# Fitting a nanobody to a charged helix and its neighbouring loops on RlmB

The problem at this site is mixed chemistry in a small space. The target offers a helix end with positive charge, a loop with two acids in a row, and a second patch where an acid, a tryptophan and a glycine-proline turn sit close together. A binder has to pair charges of both signs and still find enough greasy surface to rest on.

The target is the 23S rRNA (guanosine(2251)-2'-O)-methyltransferase RlmB from Bacillota, and the binder is a nanobody. The structures and the binding changes below are all a computational model's predictions, not observations.

Target sequence: MTNYNKTDANVDENILIGRNPIREALKSGRDIEKILVQKGEISGSAREIIAKAREQKIIVQEVEKIRLDNVAPNHQGLVAFVSAYEYHDIDDILELAKTRGEEPFIIMLDGITDPHNLGAIIRSAECAGAHGIIIPSRRSAGLTATAVKASSGAVEHIHVAKVTNLVSTIQSLKKEGLWVYAADMEGEDYREVDFSGPVVLVIGAEGEGISKLVLENCDKKVSIPLKGQIQSLNASVAAGILMFEVMKGR

Starting nanobody: EVQLVESGGGLVQAGGSLRLSCAASGRTDDIFAVGWFRQAPGKERTFVARILWLNGGTYYADSVKGRFTISRDNAKNTVYLQMNSLKPEDTAIYYCAAEGIGGRYSQWDYWGQGTQVTVSS

A model of the two together, with the target as the first chain:
């Protein structure tokens, strides 16, 4: 049966090709992770679509035609990647902790743009007993098919929330009583830190780290001491080390 | 549906100790957490400590960390607050509260009547 639409459709259903499907997705409020637009000549209808996408703060990346050709035929200069999995909100994450009778344990990501790193972090977080992952809507990988696949099914057991502003989210979580720890080279040795209670771990991009304003709103900096010549870890590895230290007291 | 009754308050000299009790009854299967709050004269009620009902995880306000210990006796559905090294600024009405599993996180649904703790210098 060539029209059985139940299995494996996620790969095809997570890519929107051409102007009309993308326009309809924008109108319906479907979660669009990124739009690729062909460099050069842009039609009036494509320009309208891109303008609306930017109003919604969707990532728009200009690419060469061959990159679009490699994604899909008949792309009309536009391809969109949509979420392979529905996002939750932060209240869903906190309710999950309550349902389990556990201290909230949340991972917040600042600048993690590689979907493989995102998926690995989600997987490790689920294994460590975290209740949720928070990502920003901009400058972040999203729950594309690649990220969901890399999570090895962890998205079924942990919630991922997408927020527009990390700073205001941190401020709100602190009012709820959560302590916010930032992974930072200038922080206290993570082995000496007391992670008891409700916790948010903030993980930054490799090299750039956590943005200044986000870092200023965290309660404590924690570090992973390094002995080698290379002075940064892969982001998913750093996240894994810290989240399993939080788990140790749980 | 959940009823909370505090006991154990009183007058104690600075540096002394006191143990508060909070007996829970009713629909105790709905409880996520039990905690203590306090209200000094003319001040807003503030958080002191809480314990998760099922796994016993504890969390303390910075002002009492290291001096106060919260615990639970599972057989008696009773939560205790052991207060050591008491200071005059610990003087307040202490309220037991419970957070239900339903509803918004950090929403304290049930409250006791309060018990007075007075720490003399």
């Amino acid at each position: 049966m060539t029209n059985y639409n139940k299995t494996d459709a996620n790969v095809d259903e997570n890519i929107l090709i051409g102007r009309n499907p993308i326009r309809e997705a924008l109108k319906s409020g479907r979660d669009i992770e990124k739009i690729l637009v062909q460099k050069g000549e842009i039609s009036g209808s494509a320009r309208e679509i891109i303008a609306k996408a930017r109003e919604q703060k969707i990532i728009v990346q200009e690419v060469e035609k061959i990159r679009l050709d490699n994604v899909a035929p008949n792309h009309q200069g536009l391809v969109a990647f949509v979420s392979a999995y529905e996002y939750h909100d932060i209240d869903d994450i906190l309710e999950l902790a309550k349902t389990r009778g556990e201290e909230p344990f949340i991972i917040m990501l600042d600048g993690i743009t590689d979907p493989h790193n995102l998926g690995a972090i989600i997987r490790s977080a689920e294994c460590a007993g975290a209740h949720g992952i928070i990502i920003p809507s901009r400058r972040s990988a999203g729950l594309t098919a690649t990220a969901v696949k890399a999570s090895s099914g962890a998205v079924e057991h942990i919630h991922v929330a997408k927020v527009t502003n990390l700073v205001s989210t941190i401020q709100s979580l602190k009012k709820e009583g959560l302590w916010v720890y930032a992974a930072d080279m200038e922080g206290e040795d993570y082995r000496e830190v007391d992670f008891s209670g409700p916790v948010v771990l903030v993980i930054g991009a490799e090299g750039e780290g956590i943005s200044k304003l986000v870092l200023e709103n965290c309660d404590k900096k924690v570090s992973i001491p390094l002995k080698g010549q290379i002075q940064s870890l892969n982001a998913s590895v750093a996240a894994g080390i810290l989240m399993f230290e939080v788990m140790k007291g749980r | 549906e959940v009823q909370l009754v505090e006991s154990g308050g009183g007058l104690v000299q600075a540096g002394g100790s006191l143990r508060l009790s909070c007996a829970a009854s009713g629909r105790t299967d709905d409880i996520f957490a039990v905690g203590w709050f306090r209200q000094a004269p003319g001040k807003e009620r503030t958080f002191v400590a809480r314990i998760l009902w099922l796994n016993g995880g504890t969390y303390y306000a910075d002002s009492v960390k290291g001096r106060f210990t919260i615990s639970r006796d599972n057989a008696k559905n009773t939560v205790y607050l052991q207060m050591n090294s008491l200071k005059p600024e610990d003087t307040a009405i202490y309220y037991c509260a419970a957070e239900g599993i339903g509803g918004r996180y950090s929403q304290w649904d049930y409250w006791g009547q309060g018990t007075q703790v007075t720490v003399s210098s």

Numbering runs sequentially along each chain. On the target, L94, K98, R100 and E176 are helical, W179 is in a strand, and G101 to P104, D194, G197 and P198 are in loops. In the starting model, the binder's CDR3 covers K98 and E176, its CDR2 faces E102 and E103, and F32 in CDR1 lies over K98 and G101.

## 1. Y to N at position 105

Y105, in CDR3, spreads its ring over the target's L94, K98, P104, E176 and L178. This change puts a short polar amide there.

Computed binding goes down by a large margin, so the starting design remains the best design so far. The model no longer places the variant with any confidence, leaving no new contacts to read. The likely reason is size and greasiness: N is too small and polar to replace an aromatic ring against L94 and P104.

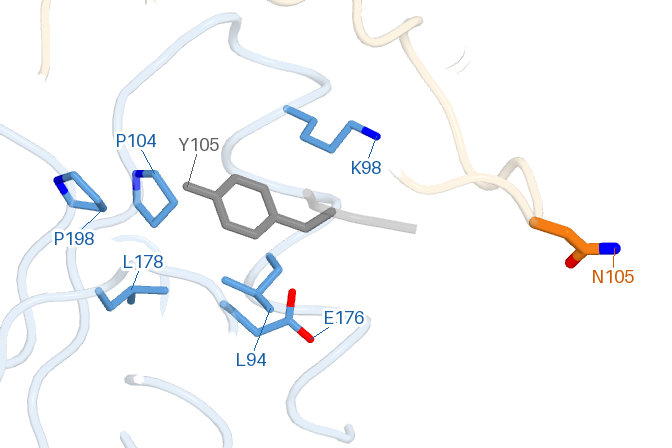
Y to N at position 105, laid onto the earlier design's pose, with the old side chain in gray, the new one in orange and the target's L94, K98, P104, E176, L178 and P198 in blue. Dashes in these pictures mark polar contacts in a single prediction; a bond that most other predictions lack is treated as absent in the text.

## 2. Y to F at position 59, G to R at position 102

Y59, in CDR2, hydrogen-bonds to the target's W179 and rests on G197 and P198. F keeps the ring but drops the hydroxyl. G102, in CDR3, only grazes the target's K98, and R gives it a long, positive side chain.

The pair is predicted to be very harmful, and neither change is kept. The variant has no reliable modelled interface. Placing R102 near the positive K98 may cause repulsion, but the two changes were made together and can't be separated here.

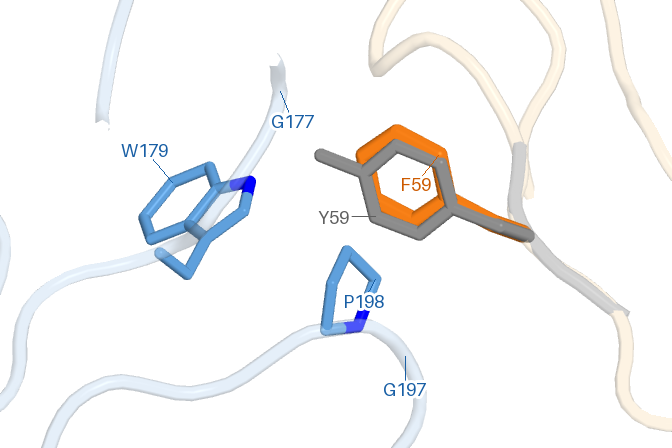
Y to F at position 59, laid onto the earlier design's pose, with the target's G177, W179, G197 and P198.

## 3. L to V at position 52, E to Q at position 99, G to L at position 100, S to A at position 106

L52, in CDR2, lies against the target's E102 and E103. The other three are in CDR3: E99 forms a salt bridge with K98, G100 hydrogen-bonds to K98 through its own backbone, and the S106 side chain hydrogen-bonds to the backbone of E176.

This is a far poorer predicted binder, and the best design so far is unchanged. The model can't settle on a pose. Q99 has no charge to pair with K98, which probably contributes, though any of the four could share the blame.

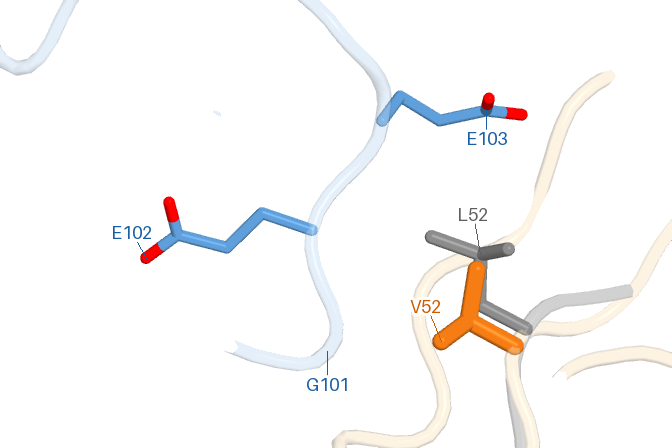
L to V at position 52, with the target's G101, E102 and E103.

## 4. F to E at position 32, T to R at position 58, R to Y at position 104, S to Q at position 106

F32 rests on the target's K98 and G101, and T58, in CDR2, just brushes E103. R104, in CDR3, makes salt bridges with D91 and E176, while its backbone hydrogen-bonds to K98. S106 holds the backbone of E176.

Computed binding falls a long way, and all four changes are dropped. Again there is no dependable placement to inspect. Y104 can't supply the positive charge that faced D91 and E176, a plausible part of the loss, but the step doesn't isolate it.

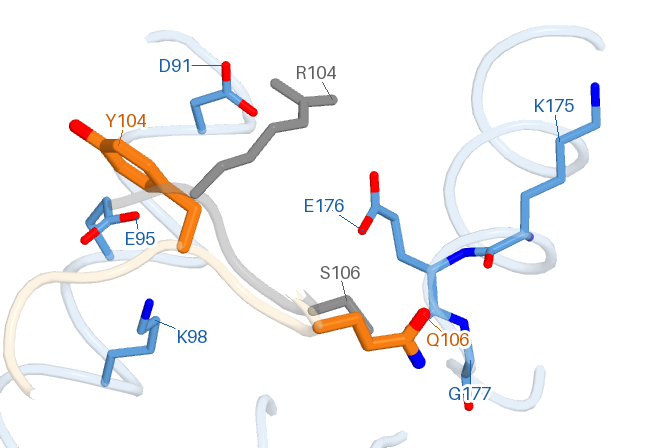
R to Y at position 104 and S to Q at position 106, laid onto the earlier design's pose, with the target's D91, E95, K98, K175, E176 and G177.

## 5. R to T at position 50, Y to I at position 105

R50, in CDR2, forms a salt bridge with the target's E103. Y105 covers L94, K98, P104, E176 and L178. T is short and neutral; I is greasy but has no ring.

The result is predicted to be much worse, so R50 and Y105 both stay. The model gives no trustworthy contacts for the variant. T50 leaves E103 without its charge partner, and that may matter as much as the lost ring.

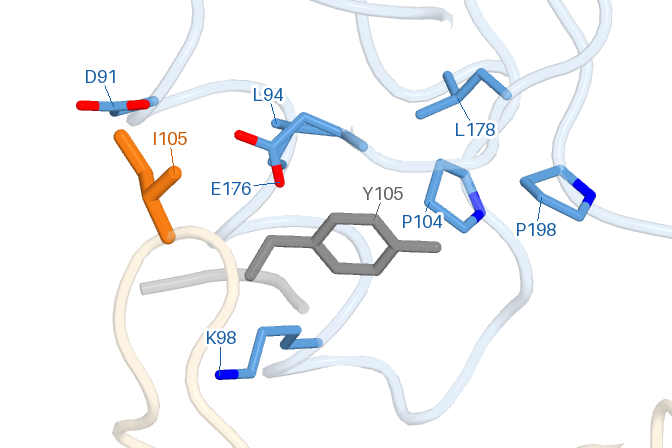
Y to I at position 105, laid onto the earlier design's pose, with the target's D91, L94, K98, P104, E176, L178 and P198.

## 6. R to W at position 104

Here R104 changes alone. It pairs with the target's D91 and E176, and its backbone hydrogen-bonds to K98. W is large and aromatic but neutral.

Computed binding drops sharply, and R104 is retained. The modelled interface is too uncertain to list contacts. The simplest inference is that W's bulk doesn't make up for a missing positive charge beside two acids.

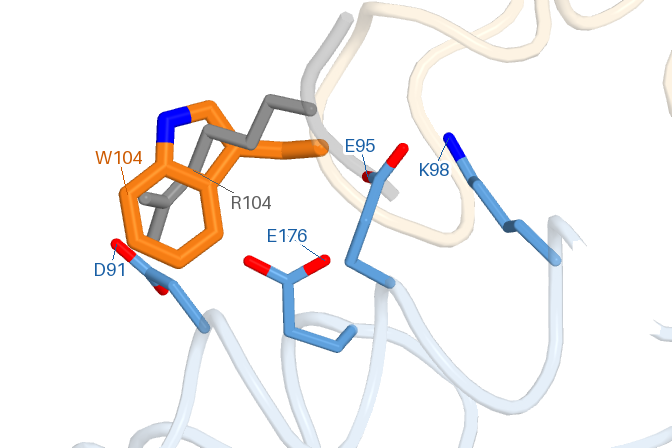
R to W at position 104, with the target's D91, E95, K98 and E176.

## 7. F to Y at position 32

F32 rests its ring on the target's K98 and G101. Y keeps that ring and adds a hydroxyl.

This is a better predicted binder, and Y32 is carried forward in the new best design so far. The side chain still lies on K98 and G101, and now also hydrogen-bonds to the backbone of E102. That added polar contact, gained without giving up the aromatic one, probably explains the improvement.

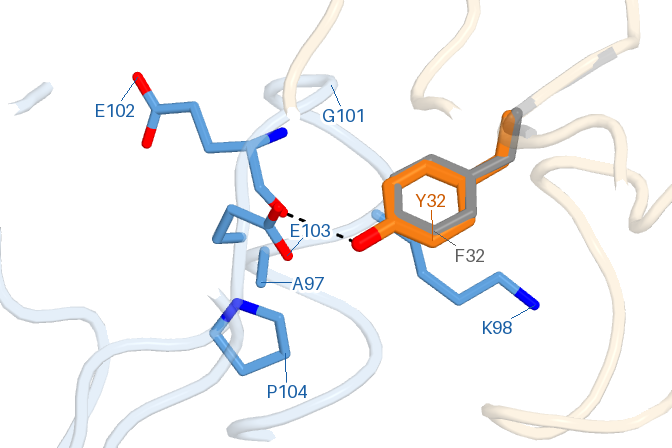
F to Y at position 32, with the target's A97, K98, G101, E102, E103 and P104.

## 8. R to M at position 50, T to K at position 58

R50 still forms its salt bridge with the target's E103, and T58 has only slight contact with the same residue. The pair removes a positive charge at one position and adds one at the other.

The model predicts a large loss, so neither change is taken up. The complex isn't placed confidently. M50 can't pair with E103, and K58 apparently doesn't make up for it, though the step can't say which change does the damage.

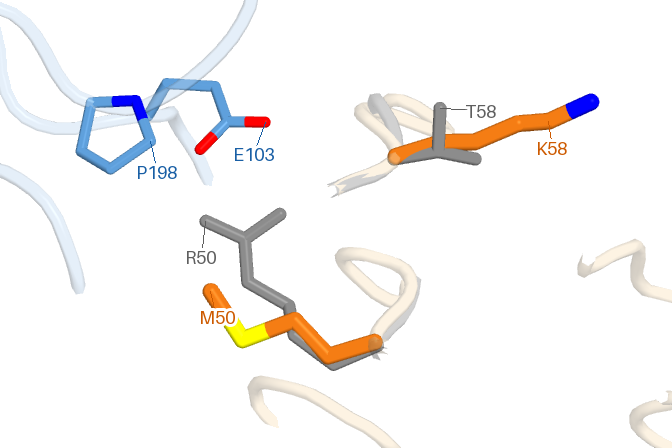
R to M at position 50 and T to K at position 58, laid onto the earlier design's pose, with the target's E103 and P198.

## 9. Y to E at position 105

Y105 now lies on the target's L94, K98, P104 and E176. E swaps the ring for a negative charge.

It proves strongly harmful in the prediction, and the design with Y32 remains the best so far. No credible set of new contacts emerges. An acid is a poor match for greasy L94 and may be repelled by E176, even with K98 nearby.

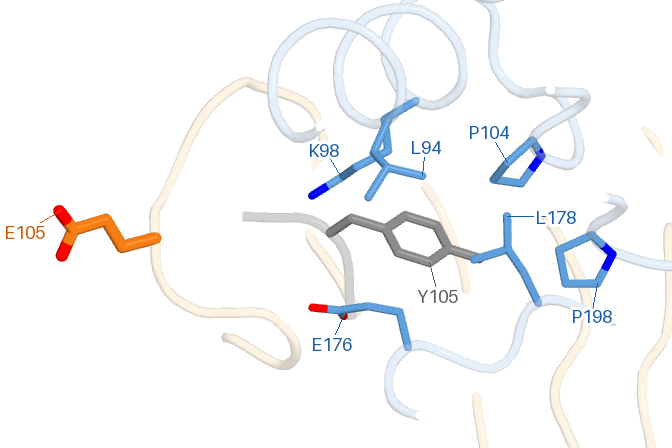
Y to E at position 105, laid onto the earlier design's pose, with the target's L94, K98, P104, E176, L178 and P198.

## 10. L to N at position 52

L52 lies against the target's E102 and E103. N is polar and similar in size.

Computed binding goes down, less drastically than in the earlier failures, and L52 stays. This time the interface is readable: N52 hydrogen-bonds to E103 and rests on it, but no longer covers E102. Y59 also picks up contact with G177. The new hydrogen bond apparently doesn't repay the lost contact with E102.

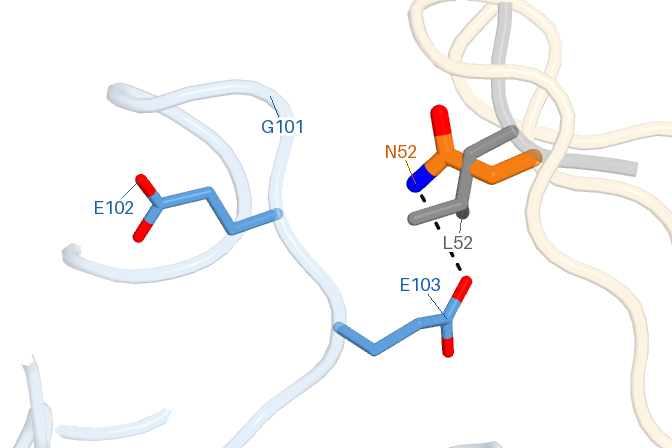
L to N at position 52, with the target's G101, E102 and E103.

## 11. R to V at position 50, Y to S at position 59, I to L at position 101, R to K at position 104

R50 pairs with the target's E103. Y59 hydrogen-bonds to W179 and the backbone of G177, and rests on W179 and P198. I101, in CDR3, lightly touches K98 and T99. R104 pairs with D91, with its backbone hydrogen-bonded to K98.

Predicted binding is far poorer, and the whole set is discarded. The model finds no firm pose. K104 keeps its positive charge while V50 loses one, so the unpaired E103 is a reasonable suspect, but not a proven one.

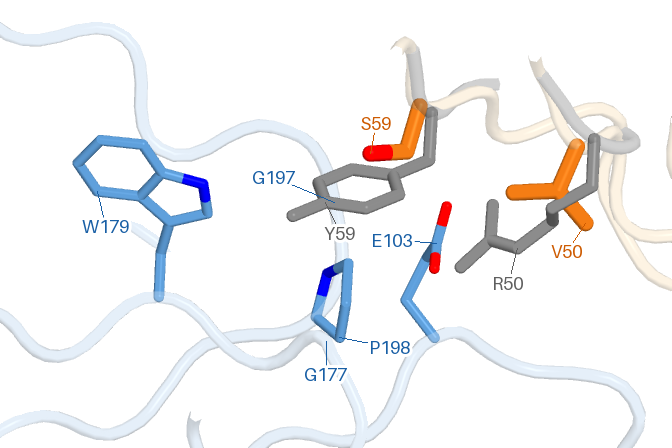
Y to S at position 59 and R to V at position 50, laid onto the earlier design's pose, with the target's E103, G177, W179, G197 and P198.

## 12. L to S at position 54, N to K at position 55, I to L at position 101, W to Y at position 108

L54 and N55, in CDR2, have only light contact, L54 with the target's R100 and G101, N55 with G101 and E102. I101 lightly touches K98 and T99, and W108, in CDR3, has no lasting target contact.

Computed binding goes up, and all four changes join the new best design so far. K55 forms a salt bridge with E102 and hydrogen-bonds to the backbone of R100. S54 and L101 still touch only lightly, and Y108 stays clear of the target. Elsewhere, Y59 gains G197, K65 in the framework pairs with D194, and Y105 regains L178. K55's charge opposite E102 is the likeliest source of the gain, though it wasn't tested alone.

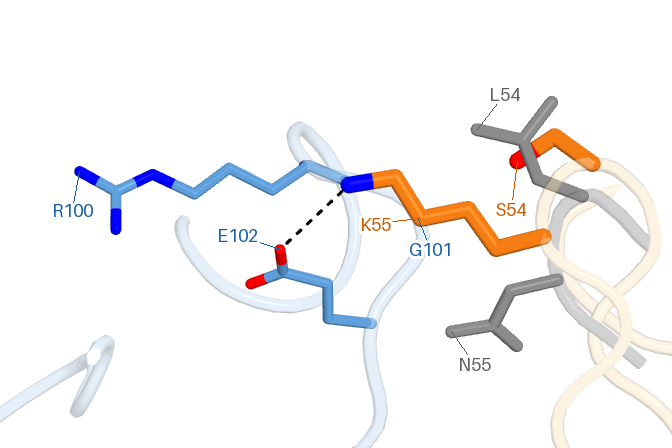
N to K at position 55 and L to S at position 54, with the target's R100, G101 and E102.

## 13. Y to L at position 59

Y59 hydrogen-bonds to the target's W179 and rests on W179, G197 and P198. L is greasy but has neither ring nor hydroxyl.

The change is predicted to be harmless, with computed binding about level; the best design so far keeps Y59. L59 touches only P198, K55 loses its hydrogen bond to the backbone of R100, and K65 loses its salt bridge with D194. So many lost contacts would suggest a decline, and the contacts don't explain why none appears.

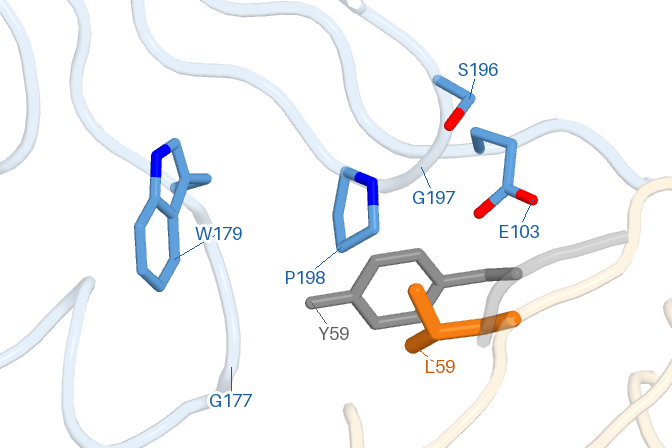
Y to L at position 59, with the target's E103, G177, W179, S196, G197 and P198.

## 14. L to T at position 52, G to S at position 100

L52 rests on the target's E102 and E103, and the backbone of G100 hydrogen-bonds to K98. T is smaller than L and has a hydroxyl; S adds a small polar side chain.

The pair makes a better predicted binder, and both changes are kept. T52 still covers E102 and E103, adds G101, and hydrogen-bonds to the G101 backbone. S100 keeps its backbone hydrogen bond to K98. Y59 gains E103 but loses its hydrogen bond to W179. T52 probably helps by adding a polar contact without leaving E102, though S100 may contribute.

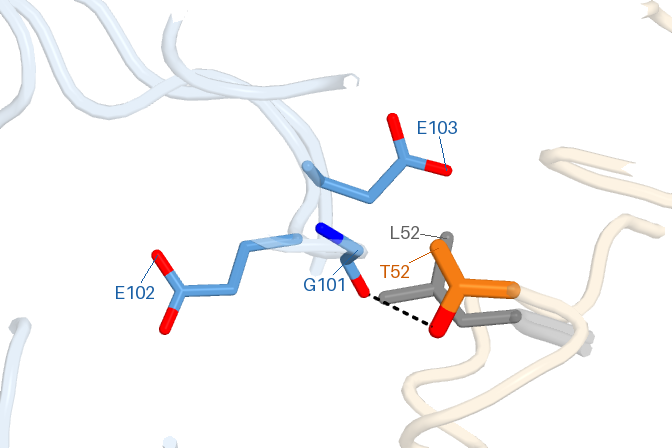
L to T at position 52, with the target's G101, E102 and E103.

## The overall best, and what this target wants

The design from step 14 is the overall best, and its computed binding is far better than the starting design's. It carries Y32, T52, S54, K55, S100, L101 and Y108.

Final nanobody: EVQLVESGGGLVQAGGSLRLSCAASGRTDDIYAVGWFRQAPGKERTFVARITWSKGGTYYADSVKGRFTISRDNAKNTVYLQMNSLKPEDTAIYYCAAESLGGRYSQYDYWGQGTQVTVSS

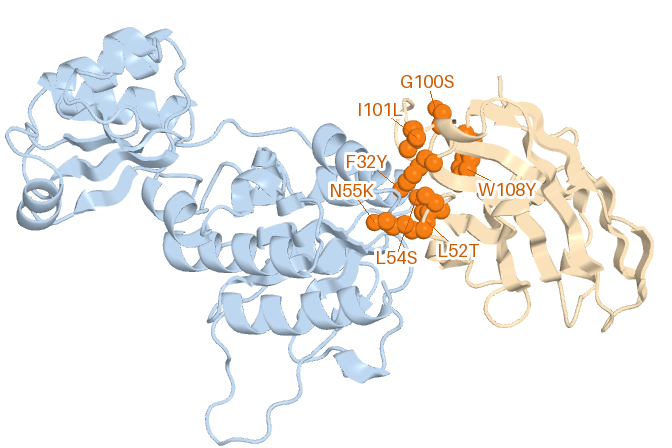
The whole final complex, with the target in pale blue, the binder in pale orange and the side chains that differ from the start as orange spheres.

The predictions favor an aromatic residue with a hydroxyl at position 32, lying on the target's K98 and G101 and reaching the backbone of E102. Position 105 also favors Y: N and E each fail alone, and I fails alongside a change at position 50.

Charge needs matching on both sides. R104 faces the target's acids, and W fails there alone; Y and K fail only in company, so how well K would do is open. R50 opposite E103 looks important, since T, M and V all appear in failed designs, but never by themselves. K55 opposite E102 and E99 opposite K98 make sense on the same grounds, again without isolated tests.

Position 52 favors a side chain that stays on both E102 and E103. T does so in a successful pair, while N loses E102 and does worse. S106 is best left holding the backbone of E176, although its replacements were tested only in groups. Position 59 is more forgiving, since L costs nothing measurable in the model.

What to avoid is a small or acidic residue at position 105, a neutral one at 104 and, more tentatively, a neutral one at 50 or added positive charge near K98. A new hydrogen bond is worth most when the contacts already in place survive it.